Researcher: The surface this binder covers is a largely hydrophobic stretch of helix and several neighbouring loops, which mix aromatic, aliphatic and charged side chains. It belongs to a eumetazoan N-acetylphosphatidylethanolamine-hydrolyzing phospholipase D.

The target sequence is: MAEAQSDRMIYTQSIKVGSTYKNPWGDGDIPSKRAAIYFLTESNLSNVPGEEELNKTLPVHKLCPEVSRPPDKGIRITWIGHASVLVQFDGYSILADPIFSYRCSPLSFAGPKRYRPSPCTVDELPNIDAVCISHNHYDHLDVQTVQDLNVRFPNINWFVPAGLKDWMSQTGVTKNVSEYEWWGEKEISKTANDKTTIMKFVFTPTKHWCNRGVFDRNRVLWGSWTMIGPRYRVYFGGDTAYCKGFKEIGHKYGPFDLAAIPIGAYEPRKTMEKQHVNPEEAVKIHQDVKAKKSLGIHWGTFVLTYEYYLDPPKKLKEALLAAGIPEEDFFTLDHGESRLIIPDPEMTPRL

The starting design, an 85-residue minibinder, is: MLNLDGLGLSQEEKEAALEKYFAAQNKELARAVEAVDKSGDPKFKRKVRERILRTFIEQISLLERYGHAEYIQSLPHYHLHHFRM

How are variants judged?

Modeller: Every structure and outcome here is computed, so the verdicts reflect predicted interfaces and no measured affinity. Each variant is built on the best design so far, the baseline, and compared with it.

Researcher: What happens with E to Q at position 64, in the binder's second helix?

Modeller: Predicted binding is about the same, so the baseline stays. E64 forms a salt bridge with the target's K33, while glutamine touches that lysine without the charge pairing. The bridge appears to add little.

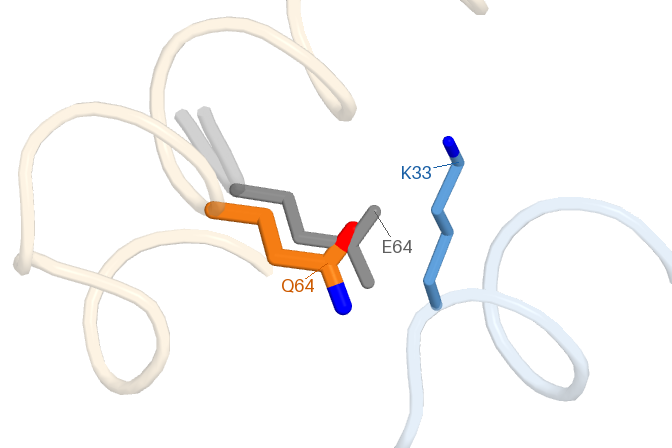
E to Q at position 64 beside target K33, with the old side chain gray, the new one orange and target residues blue. Only one of the repeated predictions is pictured each time, with dashes for its possible hydrogen bonds; only those that persist from model to model count as bonds in the text.

Researcher: And L to V at position 80, in the third helix?

Modeller: It scores level with the baseline and is not kept. Leucine rests against the target's P112, whereas the shorter valine only grazes target F39, L40 and G111. The binder's H79 also leaves target W209, at no evident cost.

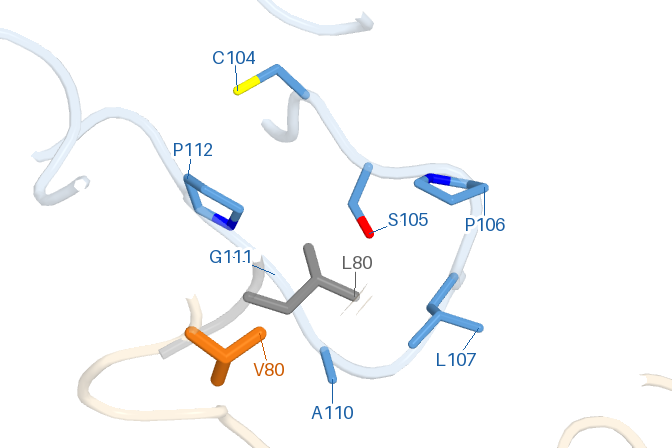
L to V at position 80, with target P106, L107, G111 and P112.

Researcher: What about Q to I at position 73, in the same helix?

Modeller: Predicted affinity hardly moves, and glutamine stays. Both side chains lie against the target's P31 and W209, so extra hydrophobicity here seems to offer no advantage.

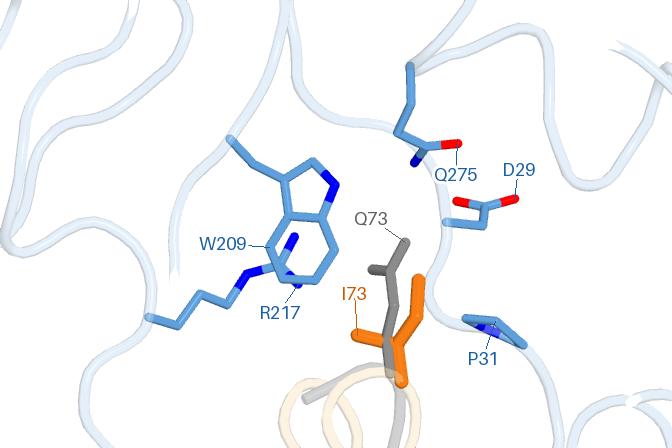
Q to I at position 73, near target P31, W209, R217 and Q275.

Researcher: How does A to M at position 30, in the first helix, fare?

Modeller: It is expected to hurt, and is dropped. Methionine meets the target's F109 as alanine does, but the binder's I52 and F56 lose that ring, and F56 also loses target L107. The longer side chain may crowd its neighbours away from this loop.

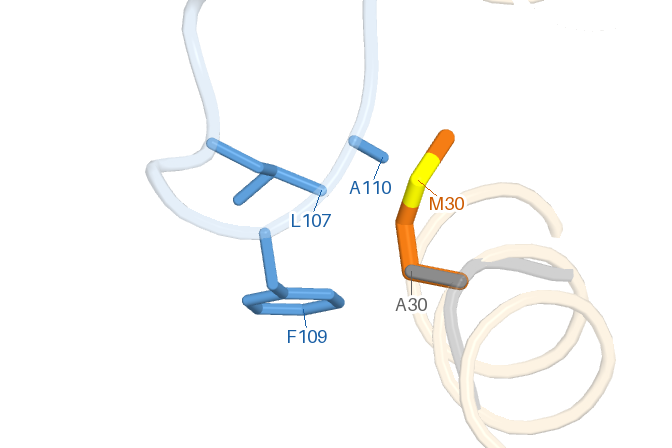
A to M at position 30 near target L107, F109 and A110, with the old binder overlaid on the new pose.

Researcher: Suppose three replacements come together: Y to N at position 71, Q to E at position 73 and R to Q at position 84.

Modeller: That variant is predicted to bind more tightly and becomes the baseline. In the third helix, Y71 lies against target V214 and F215, while asparagine keeps F215 and hydrogen bonds to the V214 backbone. E73 keeps target P31, gives up W209, and adds salt bridges to R217 and K274 and a hydrogen bond to Q275.

In the binder's tail, R84 only skims the target. Q84 sits against target G111 and P112 and makes backbone-mediated hydrogen bonds with R103, K113 and V303. Better polar matching plausibly explains the gain, but no single replacement can take the credit.

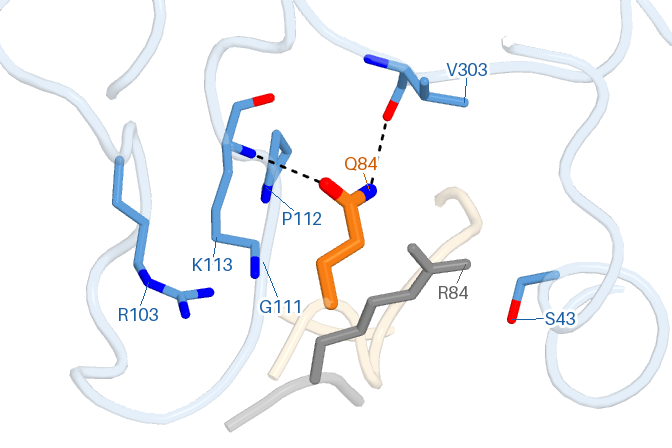
R to Q at position 84, among target R103, G111, P112, K113 and V303.

Researcher: What does E to Q at position 19 do?

Modeller: It scores about even, so the baseline is unchanged. This first-helix residue leans on the target's F215 whether it is an acid or an amide.

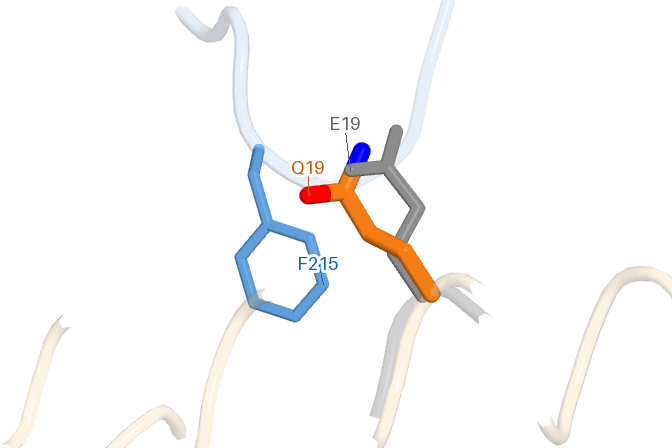
E to Q at position 19, beside target F215.

Researcher: And L to K at position 63, in the second helix?

Modeller: Predicted affinity falls sharply, and leucine stays. L63 nestles against the target's V214 and F215. Lysine still reaches both and even hydrogen bonds to the V214 backbone, but the binder adopts a different pose. A charge is probably costly against this hydrophobic pair, more than a hydrogen bond can repay.

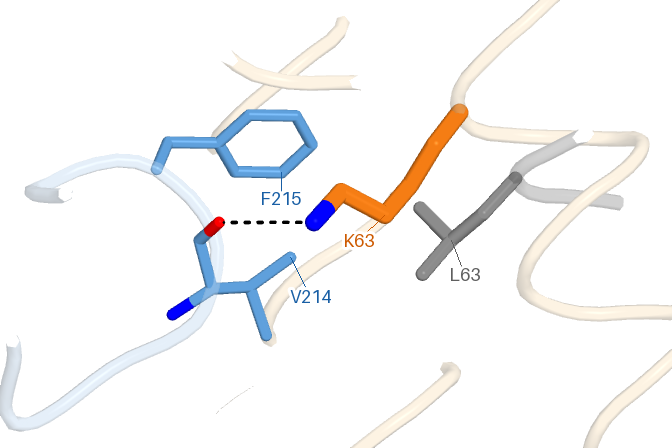
L to K at position 63, with target V214 and F215.

Researcher: How about F to Y at position 83, at the end of the third helix?

Modeller: Predicted binding is essentially unchanged, and the replacement is left out. F83 has no consistent partner in this baseline, while tyrosine reaches target G111 and P112. However, the binder's Q84 loses its hold on target R103 and G111, so gains and losses may cancel.

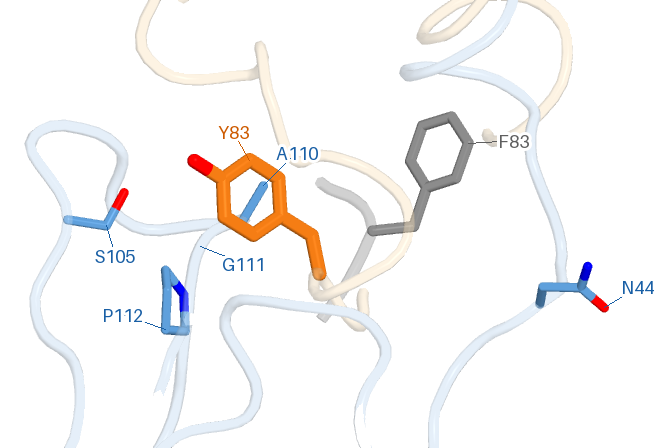
F to Y at position 83, near target A110, G111 and P112.

Researcher: What comes of combining E to W at position 15, F to Y at position 56 and L to D at position 80?

Modeller: The variant scores below the baseline and is set aside. W15 touches target F215 as the glutamate does. Y56 keeps target L40 but loses F109, and D80, like the leucine in this baseline, makes only glancing contact. The binder's L53, I60 and H68 also lose target L40, A36 and F215, respectively. Added polarity near hydrophobic surface could be responsible, but the three effects cannot be separated.

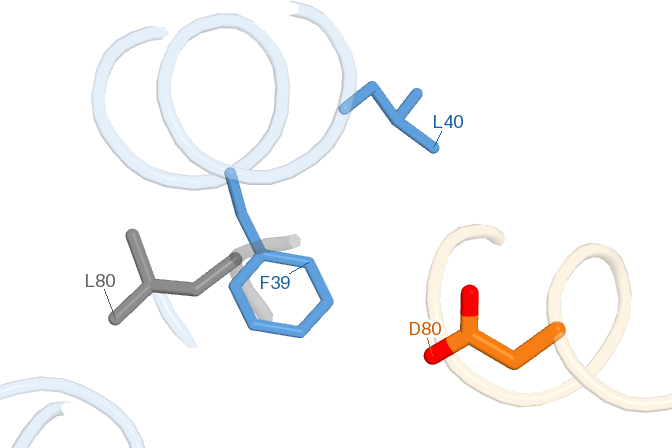
L to D at position 80 near target F39 and L40, with the old binder overlaid on the new pose.

Researcher: And L to E at position 63?

Modeller: Predicted binding is far weaker, so leucine remains. The variant has no reliable placement on the target, which leaves no new contacts to interpret. Since both charges fare badly here, the likely need is a nonpolar side chain against target V214 and F215.

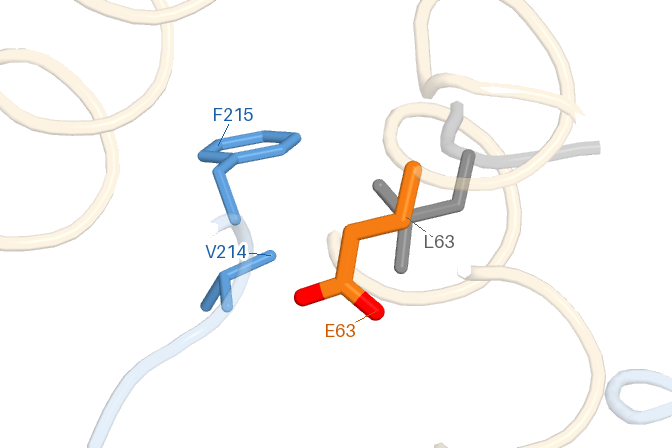
L to E at position 63, with target V214 and F215.

Researcher: What about L to R at position 80?

Modeller: Predicted affinity rises, and this becomes the baseline. Where leucine merely brushes target F39 and L304, arginine settles against both and hydrogen bonds to the L304 backbone. Its reach and donor groups, which valine and aspartate lack, may explain the gain. The pose also shifts: the binder's K27 and R31 take over from L29 and V33 at target F109, so the benefit need not be purely local.

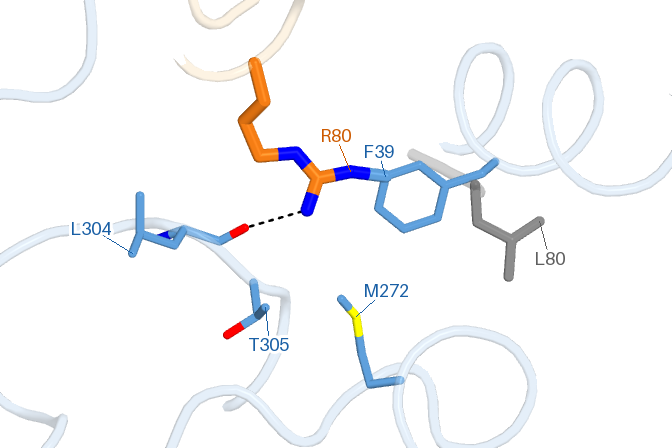
L to R at position 80 near target F39, M272, L304 and T305, with the old binder overlaid on the new pose.

Researcher: Next door, what does H to T at position 81 do?

Modeller: It is expected to make little difference, and histidine stays. H81 touches target C104, Y138 and D139 and hydrogen bonds to the C104 backbone. Threonine loses that bond and touches P106 and Y138. Both bond to target S105 through their own backbone, which may be why the swap is tolerated.

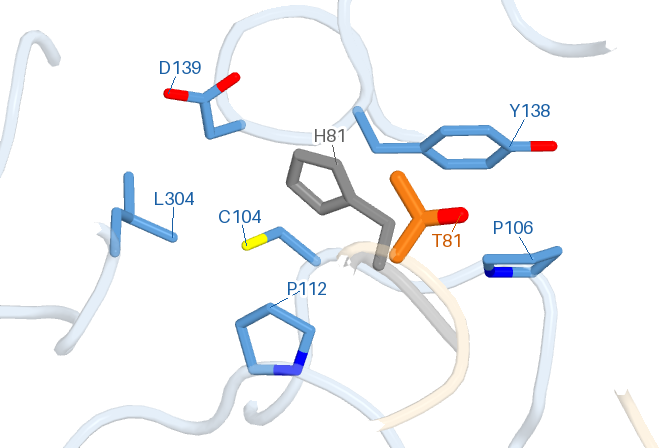
H to T at position 81, among target C104, P106, Y138 and D139.

Researcher: Take E to F at position 34, E to V at position 73 and H to N at position 82 together. What follows?

Modeller: The variant is predicted to bind more weakly and is not carried forward. E34 contacts target A110, whereas phenylalanine scarcely reaches F109. V73 lies against target I30 and P31, escaping the like charge of D29 but forfeiting the salt bridge to R217. N82 keeps target L107 but loses histidine's contact with P106 and its backbone bond to G111. Any of these losses could contribute.

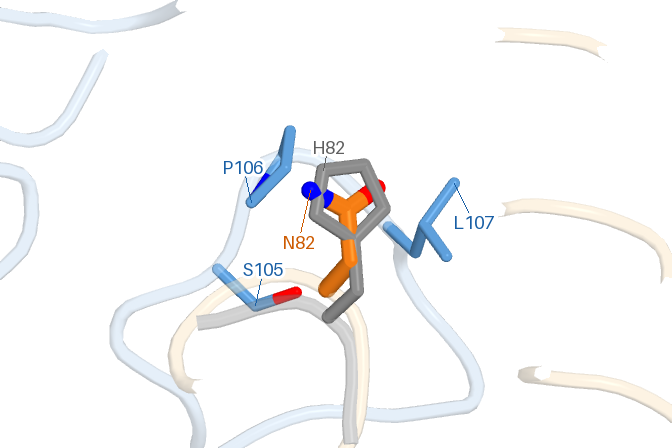
H to N at position 82, beside target S105, P106 and L107.

Researcher: How does E to Q at position 19 fare on the present baseline?

Modeller: Here it scores above the baseline and is adopted. The residue still lies against target F215, so its own contact does not explain the result. Around it, the binder's F22 replaces E15 at F215, while V33 and E34 replace K27 and A30 at target F109. The same replacement is neutral without R80, which suggests that its value depends on the shifted pose.

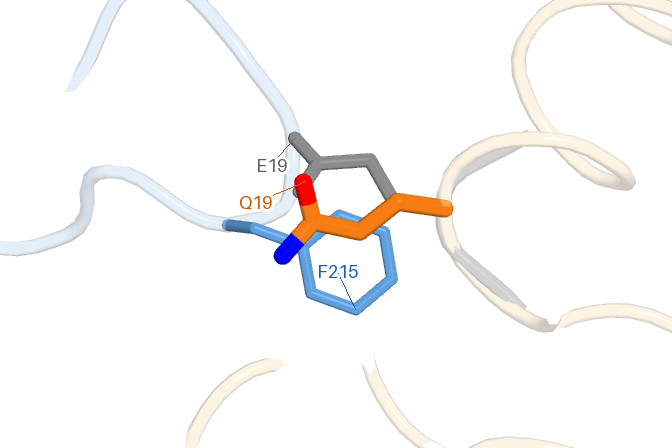
E to Q at position 19 beside target F215, with the old binder overlaid on the new pose.

Researcher: And S to A at position 74, in the third helix?

Modeller: Predicted affinity holds steady, and serine is retained. Serine touches target V214 and alanine touches W209 instead, apparently an even trade.

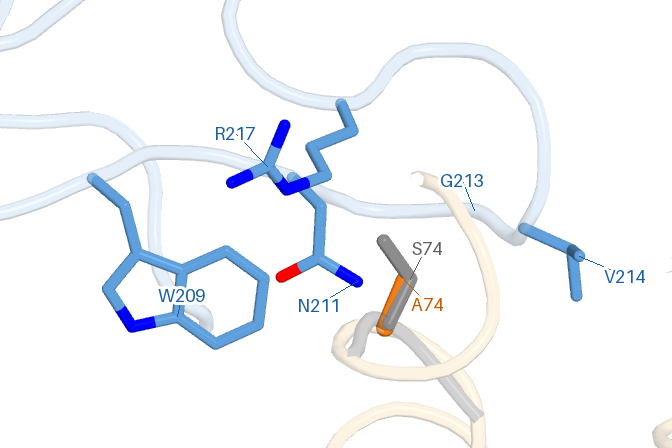
S to A at position 74, near target W209, N211 and V214.

Researcher: What about F to A at position 56, in the second helix?

Modeller: It scores on a par with the baseline, which stands. Phenylalanine spans target A36, I37 and L40, while alanine keeps only L40. The binder's P76 and H79 gain contact with L40, perhaps making up for the missing ring.

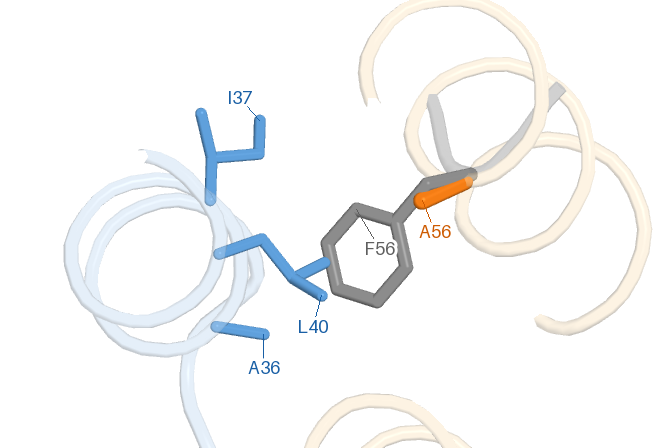
F to A at position 56, with target A36, I37 and L40.

Researcher: What happens with P to V at position 76?

Modeller: It is expected to help, and joins the baseline. Both residues sit against target A36 and F39, but with valine the binder's E73 gains target W209, and the backbone of S74 hydrogen bonds to target N211. Proline constrains a helix and lacks a backbone NH, so removing it may let the third helix seat better.

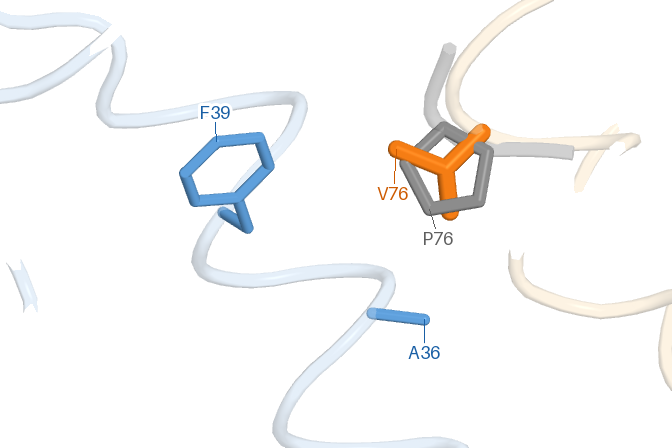
P to V at position 76, beside target A36 and F39.

Researcher: Which design is best overall?

Modeller: That last variant, whose predicted binding is far stronger than the starting design's, with a confidently modelled interface. It carries Q19, N71, E73, V76, R80 and Q84.

Its sequence is: MLNLDGLGLSQEEKEAALQKYFAAQNKELARAVEAVDKSGDPKFKRKVRERILRTFIEQISLLERYGHAENIESLVHYHRHHFQM

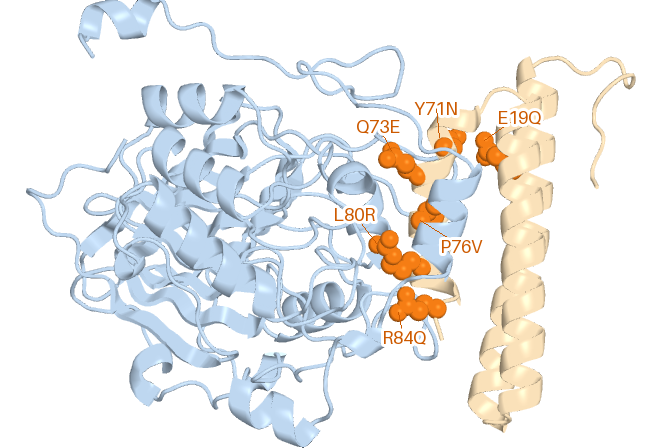
The final complex, with the target pale blue, the binder pale orange and side chains that differ from the start as orange spheres.

Researcher: So what does this target want from a binder?

Modeller: The predictions favor mostly nonpolar cover for the target's V214 and F215, supplied by binder L63 along with L18, F22, L75 and Y78. Beside them, neutral Q19 is preferred to glutamate once R80 is present. The first helix also covers target F109, while binder L53, F56, I57 and I60 line the target's helix.

Along the third helix, they favor valine over proline at 76, against target A36 and F39, and a long arginine at 80, reaching target F39 and L304. Polar N71, E73 and Q84 are favored as a set, with the acid facing target R217 and K274. Positions 56, 64, 74, 81 and 83 each tolerate the single replacement tried, so a visible contact is not always an essential one.

Above all, the predictions argue against either charge at position 63. They also disfavor methionine's bulk at position 30, at least in the starting pose.